Client: The target is SynChlorMet cassette protein ScmD, possibly just one domain of it: MIKSEDKPVRNEMLVLREEFDDWAILFDPDTGEGFGLNPVSVFVWKHLDGQNTMTEITKKVLAHFDETPENAHDEINEFVENLLKKGYAGYET

The starting nanobody, numbered sequentially along the chain, is: EVQLVESGGGLVQPGGSLRLSCVGSGRVISTHIIGWYRQAPGQEPEFLARIGFRGRTEYADSVKGRFTISRDLAKSTVYLQMDYLKPEDTAVYYCNAQRFILGTEAWGQGTQVTVSS

Predicted complex (target, then binder):
Amino acid sequence: MIKSEDKPVRNEMLVLREEFDDWAILFDPDTGEGFGLNPVSVFVWKHLDGQNTMTEITKKVLAHFDETPENAHDEINEFVENLLKKGYAGYET
Amino acid sequence: EVQLVESGGGLVQPGGSLRLSCVGSGRVISTHIIGWYRQAPGQEPEFLARIGFRGRTEYADSVKGRFTISRDLAKSTVYLQMDYLKPEDTAVYYCNAQRFILGTEAWGQGTQVTVSS
């Protein structure tokens, strides 16, 4: 389970291809897999730099987007946990 | 379970109007971003309009000034008012429900709109 103090880092081998209207695809050049992102998940992806806690990432999302749901924190955590499971994110050692 | 049901499609003459409805289960209309899309045969799907958690609206340039998205939370319904319809608007129209960061959770079944003289 990801914790509020954790500082995840994106896998730099993945290629972010930004598409129409701020939508994007994370592309794995080794496997050819693509993973779709919306504007919010692109914003979160760009903040997975090992320097932001999950709490800080959540605060930045809430400050950046005008309309957010009450459960935004839970959705952001779920998104990042999915990336961790796929090996698209991790922690620096 | 999120469910969406579109209705209101049909045959209309050029210059006419239709109002599409997207009825959502539970509180989905207020907890999700609700979007309208269309797809004509042999064409890529096209974004038309969306309405957000607090009612903020957004439109594709191709339909600004002719289409209006709105909602009635008491009826659990999102509407797409389509005015000055053209033959090029002929397509199947879909609504969808999107989570804030997790993306699309559900699509409706679609409703056919045909604009023909």

Consultant: Every structure and every effect on binding discussed here is computed, not measured.

Client: The starting design is our template. Its CDR3 residue L102 rests against the target's E78 and F79. Would L102I be predicted to help or hurt the interaction?

Consultant: Hurt. Isoleucine loses both contacts and only grazes the target's N38, while the binder's R56 and I101 each lose a backbone hydrogen bond. Branching nearer the backbone probably keeps it from reaching the helix as leucine does.

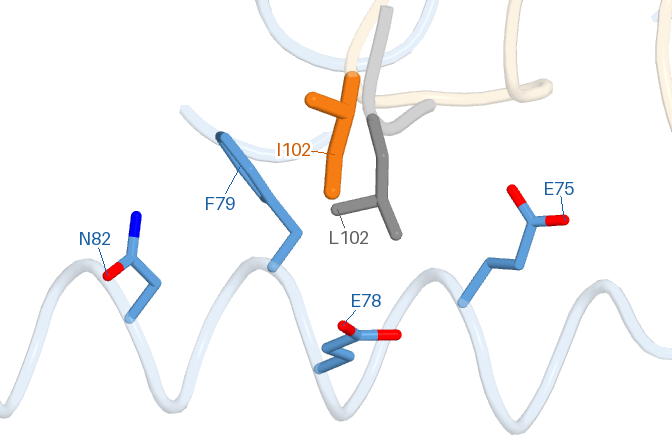
L102I beside the target's E75, E78, F79 and N82, with the old side chain gray, the new one orange and target residues blue. Throughout, dashed lines are the polar contacts of just the one model drawn; the discussion ignores those that don't recur across predictions.

Client: Q98 in CDR3 just brushes the target's W23. What happens to predicted binding if we go with Q98F?

Consultant: It gets much weaker, and no reliable binding arrangement emerges. So faint an original contact doesn't explain a loss this large.

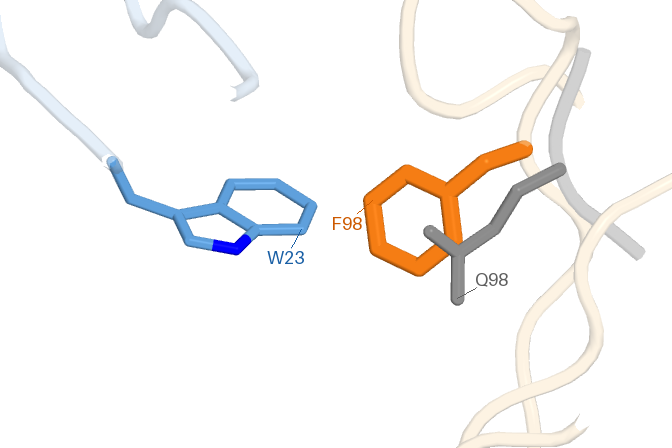
Q98F with the target's W23.

Client: G52 in CDR2 lies at the edge of the target's E67. Up, down, or flat: predicted binding after G52M?

Consultant: Flat. Methionine settles against E67, and the binder's F100 picks up the target's F65, but the added contact brings no clear gain. The template keeps glycine.

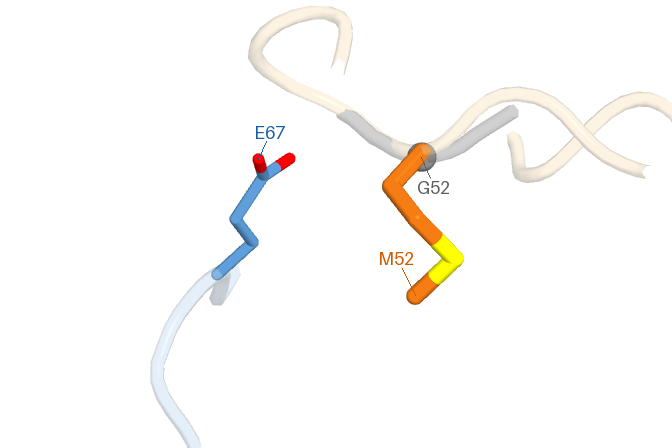
G52M with the target's E67.

Client: Back to L102, against the target's E78 and F79. Would L102R help or hurt in the model?

Consultant: Hurt. Arginine forms no salt bridge with the nearby glutamates and only skims the target's N38 and F79. The binder's I101 gains a backbone hydrogen bond to S41, but R99, F100 and I101 all lose contacts with the target's E75. A flexible, charged side chain seems a poor substitute for leucine's nonpolar packing.

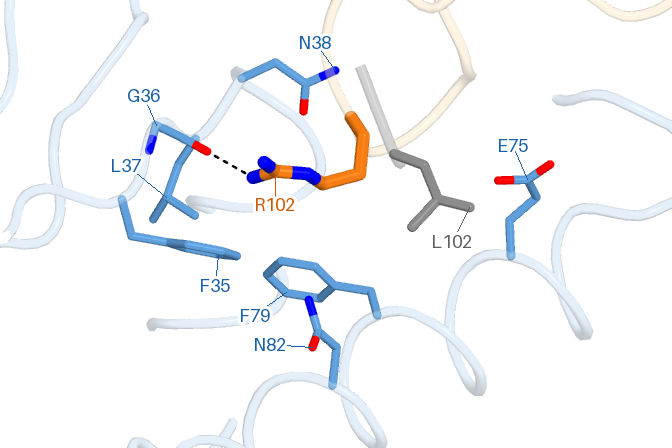
L102R among target residues including N38, E75, F79 and N82.

Client: And what is expected if that same leucine gives way to asparagine, L102N?

Consultant: Binding is predicted to weaken sharply, with no dependable placement on the target. Asparagine is close to leucine in size but polar, so it probably makes a poor partner for the target's F79 ring.

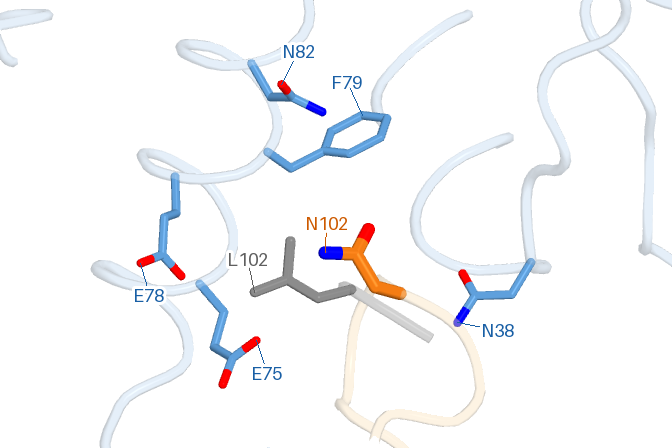
L102N with the target's N38, E75, E78, F79 and N82.

Client: F53 in CDR2 lies along the target's E67, T68 and P69, with a backbone hydrogen bond to E67. Is modelled binding up, down, or flat after F53L?

Consultant: Flat. Leucine keeps all those contacts, and the binder's F100 gains the target's F65. This loop apparently accepts a nonpolar partner without a ring. The template stays as it is.

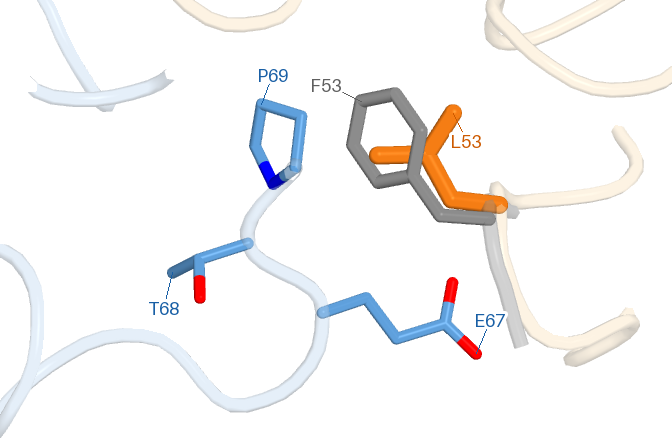
F53L with the target's E67, T68 and P69.

Client: F100 in CDR3 nestles among the target's V40, V61, T68, P69 and A72, with backbone hydrogen bonds to N38 and E75. Would F100Y be expected to help or hurt?

Consultant: Hurt, badly. The model finds no convincing complex. The site is largely nonpolar, and tyrosine's hydroxyl may lack either room or a hydrogen-bond partner there.

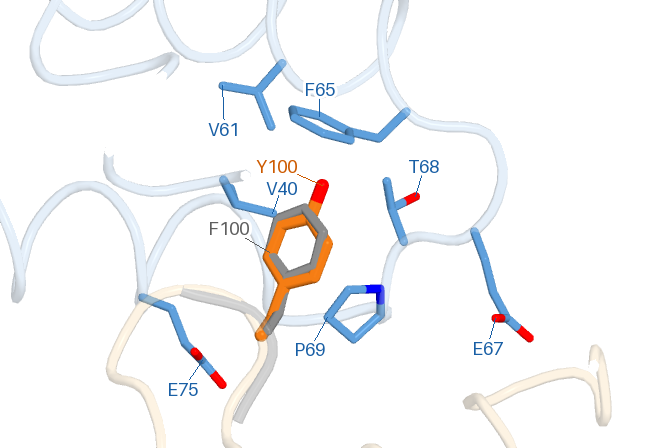
F100Y among target residues including V40, V61, F65, T68 and P69.

Client: In CDR2, R50 has no lasting contact with the target, and G55 grazes its E67. What happens to predicted binding with R50F and G55R together?

Consultant: Nothing really; it's roughly unchanged. F50 also makes no steady contact, while R55 forms a backbone hydrogen bond to E67. The binder's F100 gains the target's F65, but R56 loses its salt bridge with the target's D66. Gains and losses may cancel, and neither mutation is kept.

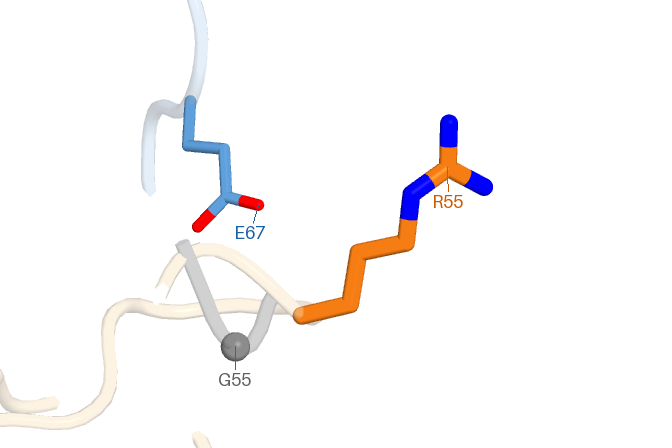
G55R with the target's E67.

Client: Up, down, or flat: computed binding after L102H, again replacing the leucine beside the target's E78 and F79?

Consultant: Down. Histidine retains both contacts, and the binder's F100 gains the target's I76 while I101 gains a backbone bond to S41. However, R99, F100 and I101 lose contacts with the target's E75, just as with arginine. Reaching the helix seems insufficient when the side chain is polar and the neighboring loop is disturbed.

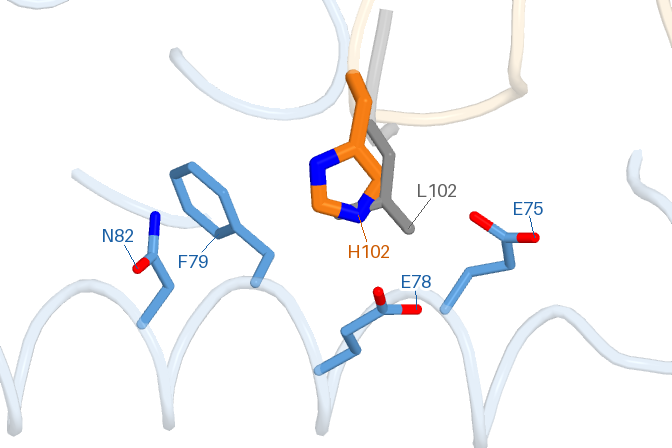
L102H with the target's E75, E78, F79 and N82.

Client: Would F100S, replacing the ring among the target's V40, V61, T68, P69 and A72, help or hurt the predicted interaction?

Consultant: Hurt, severely, leaving no trustworthy bound arrangement. Serine would leave most of that space empty. Taken with tyrosine, this suggests the site needs bulk that is fully nonpolar.

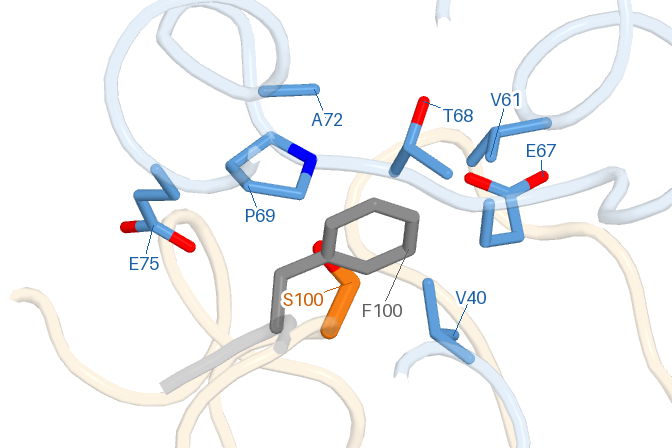
F100S among target residues including V40, V61, T68, P69 and A72.

Client: S30 in CDR1 makes no steady target contact, and G103 in CDR3 only brushes the target's N38. What does the model say happens with S30T and G103A?

Consultant: Predicted binding improves, and this mutant becomes the template. T30 still has no steady contact, but A103 tucks against the target's W23, G36, L37 and N38. The binder's R54 gains a hydrogen bond to the target's T68 backbone. F100 gains packing with E75 and I76 but loses V61 and its backbone bond to E75, and R99 loses its packing against E75. Alanine's methyl filling a small gap is a plausible explanation, though the two mutations aren't tested separately.

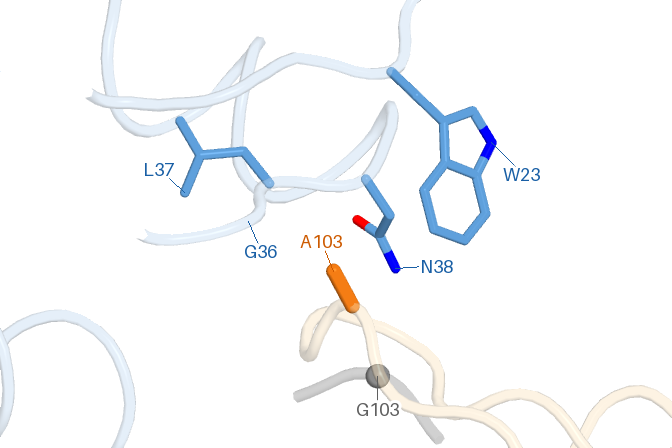
G103A with the target's W23, G36, L37 and N38.

Client: In this template, CDR3's R99 has a salt bridge with the target's E75. Up, down, or flat: predicted binding after R99W?

Consultant: Up, so W99 joins the template. The salt bridge goes, and W99 makes a backbone hydrogen bond to the target's N38, while the binder's I101 loses its own bond to N38. The charge pair is apparently dispensable, but these contacts don't explain why tryptophan does better.

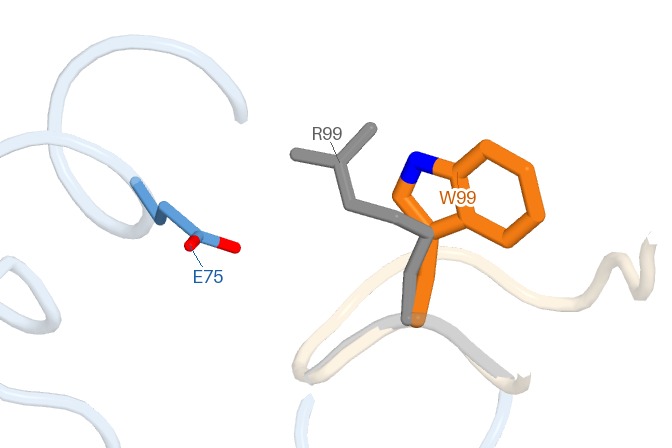
R99W with the target's E75.

Client: CDR3's I101 now touches the target's V40, S41, E75, I76 and F79, with a backbone hydrogen bond to S41. L102 has only a backbone bond to the target's N38. Would I101V with L102F be predicted to help or hurt?

Consultant: Help, and both go into the template. V101 keeps isoleucine's contacts and adds backbone bonds to the target's N38 and E75. F102 keeps the N38 bond, adds one to E75, and lies against E75, E78, F79 and N82. Elsewhere, the binder's T31 meets the target's N71 and W99 meets E75. F100 regains V61 but loses packing with E75 and I76, and G55 loses a backbone bond to E67. A smaller residue next to a broad nonpolar ring may seat the loop better along the helix, but the credit belongs to the pair.

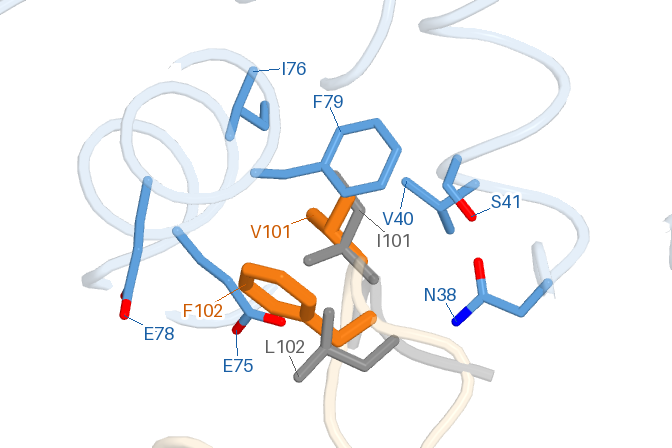
I101V and L102F with the target's N38, V40, S41, E75, I76, E78 and F79.

Client: V101 sits among the target's V40, S41, E75, I76 and F79, its backbone bonded to N38, S41 and E75. What happens to expected binding with V101H?

Consultant: It gets far weaker, and the model cannot place the binder with confidence. Valine and isoleucine both fit here, so histidine's polar ring probably has the wrong shape and chemistry for this snug site.

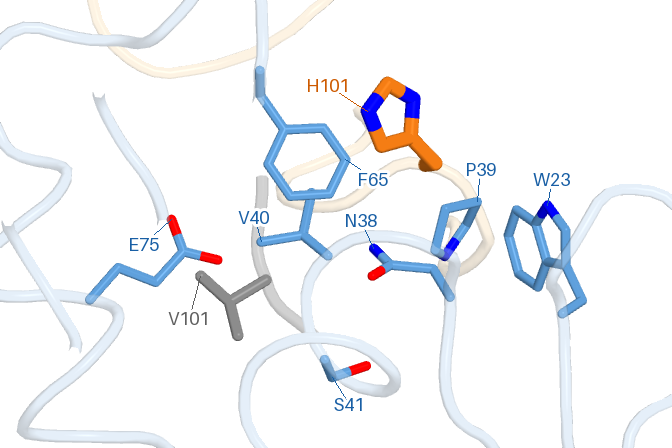
V101H overlaid on the template's pose, near target residues including N38, V40, S41 and E75.

Client: T31 in CDR1 touches the target's N71. Is predicted binding up, down, or flat if T31N accompanies V101H, at the valine beside the target's V40 and F79?

Consultant: Far down, again without a credible complex. V101H does that by itself, so all we learn about T31N is that it offers no rescue.

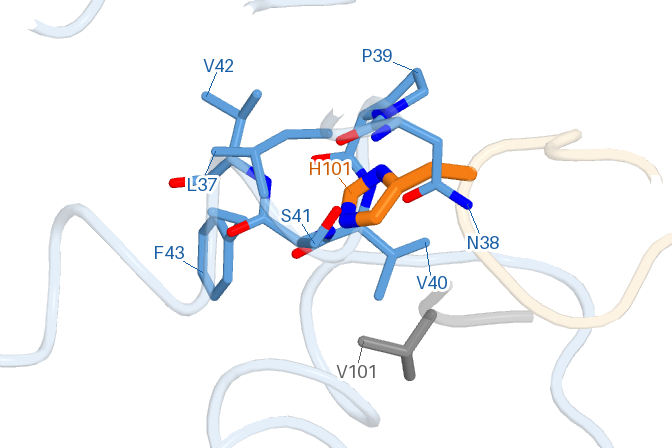
V101H overlaid on the template's pose, near target residues including N38, P39, V40 and S41.

Client: F53 still lies along the target's E67, T68 and P69, and F102 against E75, E78, F79 and N82. Would F53H with F102W help or hurt in the model?

Consultant: Hurt, greatly, with no reliable docked structure. Histidine brings polarity where phenylalanine and leucine both serve, and tryptophan may be too large for position 102. Either or both could be responsible.

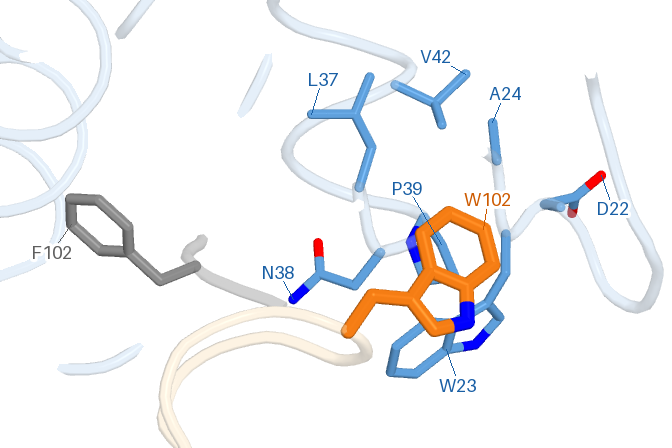
F102W overlaid on the template's pose, near target residues including W23, L37, N38 and P39.

Client: Which design is best overall?

Consultant: The template carrying S30T, R99W, I101V, L102F and G103A. It has a confidently modelled interface and is predicted to bind far better than the start.

Its sequence is: EVQLVESGGGLVQPGGSLRLSCVGSGRVITTHIIGWYRQAPGQEPEFLARIGFRGRTEYADSVKGRFTISRDLAKSTVYLQMDYLKPEDTAVYYCNAQWFVFATEAWGQGTQVTVSS

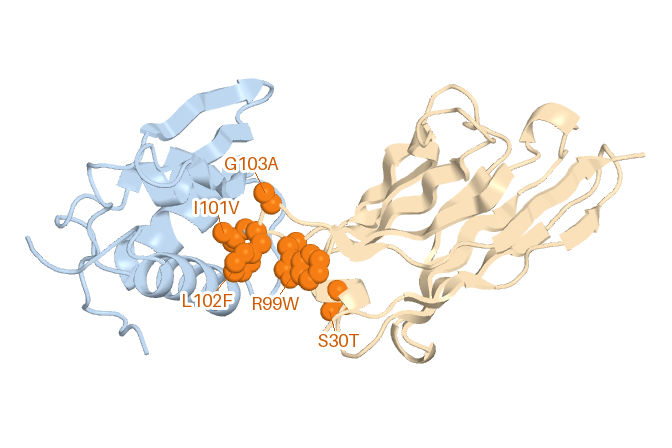
The whole final complex, with the target pale blue, the binder pale orange and side chains that differ from the start as orange spheres.

Client: What does this target want from a binder?

Consultant: The predictions favor a nonpolar CDR3 stretch whose backbone hydrogen-bonds to the target's N38, S41 and E75. They prefer phenylalanine at binder position 100, among the target's V40, V61 and P69, and a compact aliphatic residue at 101, against V40, I76 and F79. The best design pairs valine there with phenylalanine at 102, along the helix bearing E78 and F79, and has alanine at 103 beside the target's W23. At 99, tryptophan is favored over arginine's salt bridge.

CDR2 holds the target's acidic loop. Binder position 53 takes phenylalanine or leucine, R54 bonds to the target's E67 and T68, and R56 pairs with D66. From CDR1, R27 pairs with the target's E70 and T31 touches N71. Added bulk at binder position 52, or the paired change at 50 and 55, brings no predicted gain.

The predictions argue against phenylalanine at binder position 98, tyrosine or serine at 100, histidine at 101, and isoleucine, arginine, asparagine or histidine at 102, as well as histidine at 53 combined with tryptophan at 102. Despite the target's nearby glutamates, they favor well-fitted nonpolar side chains over charge at the center of this interface.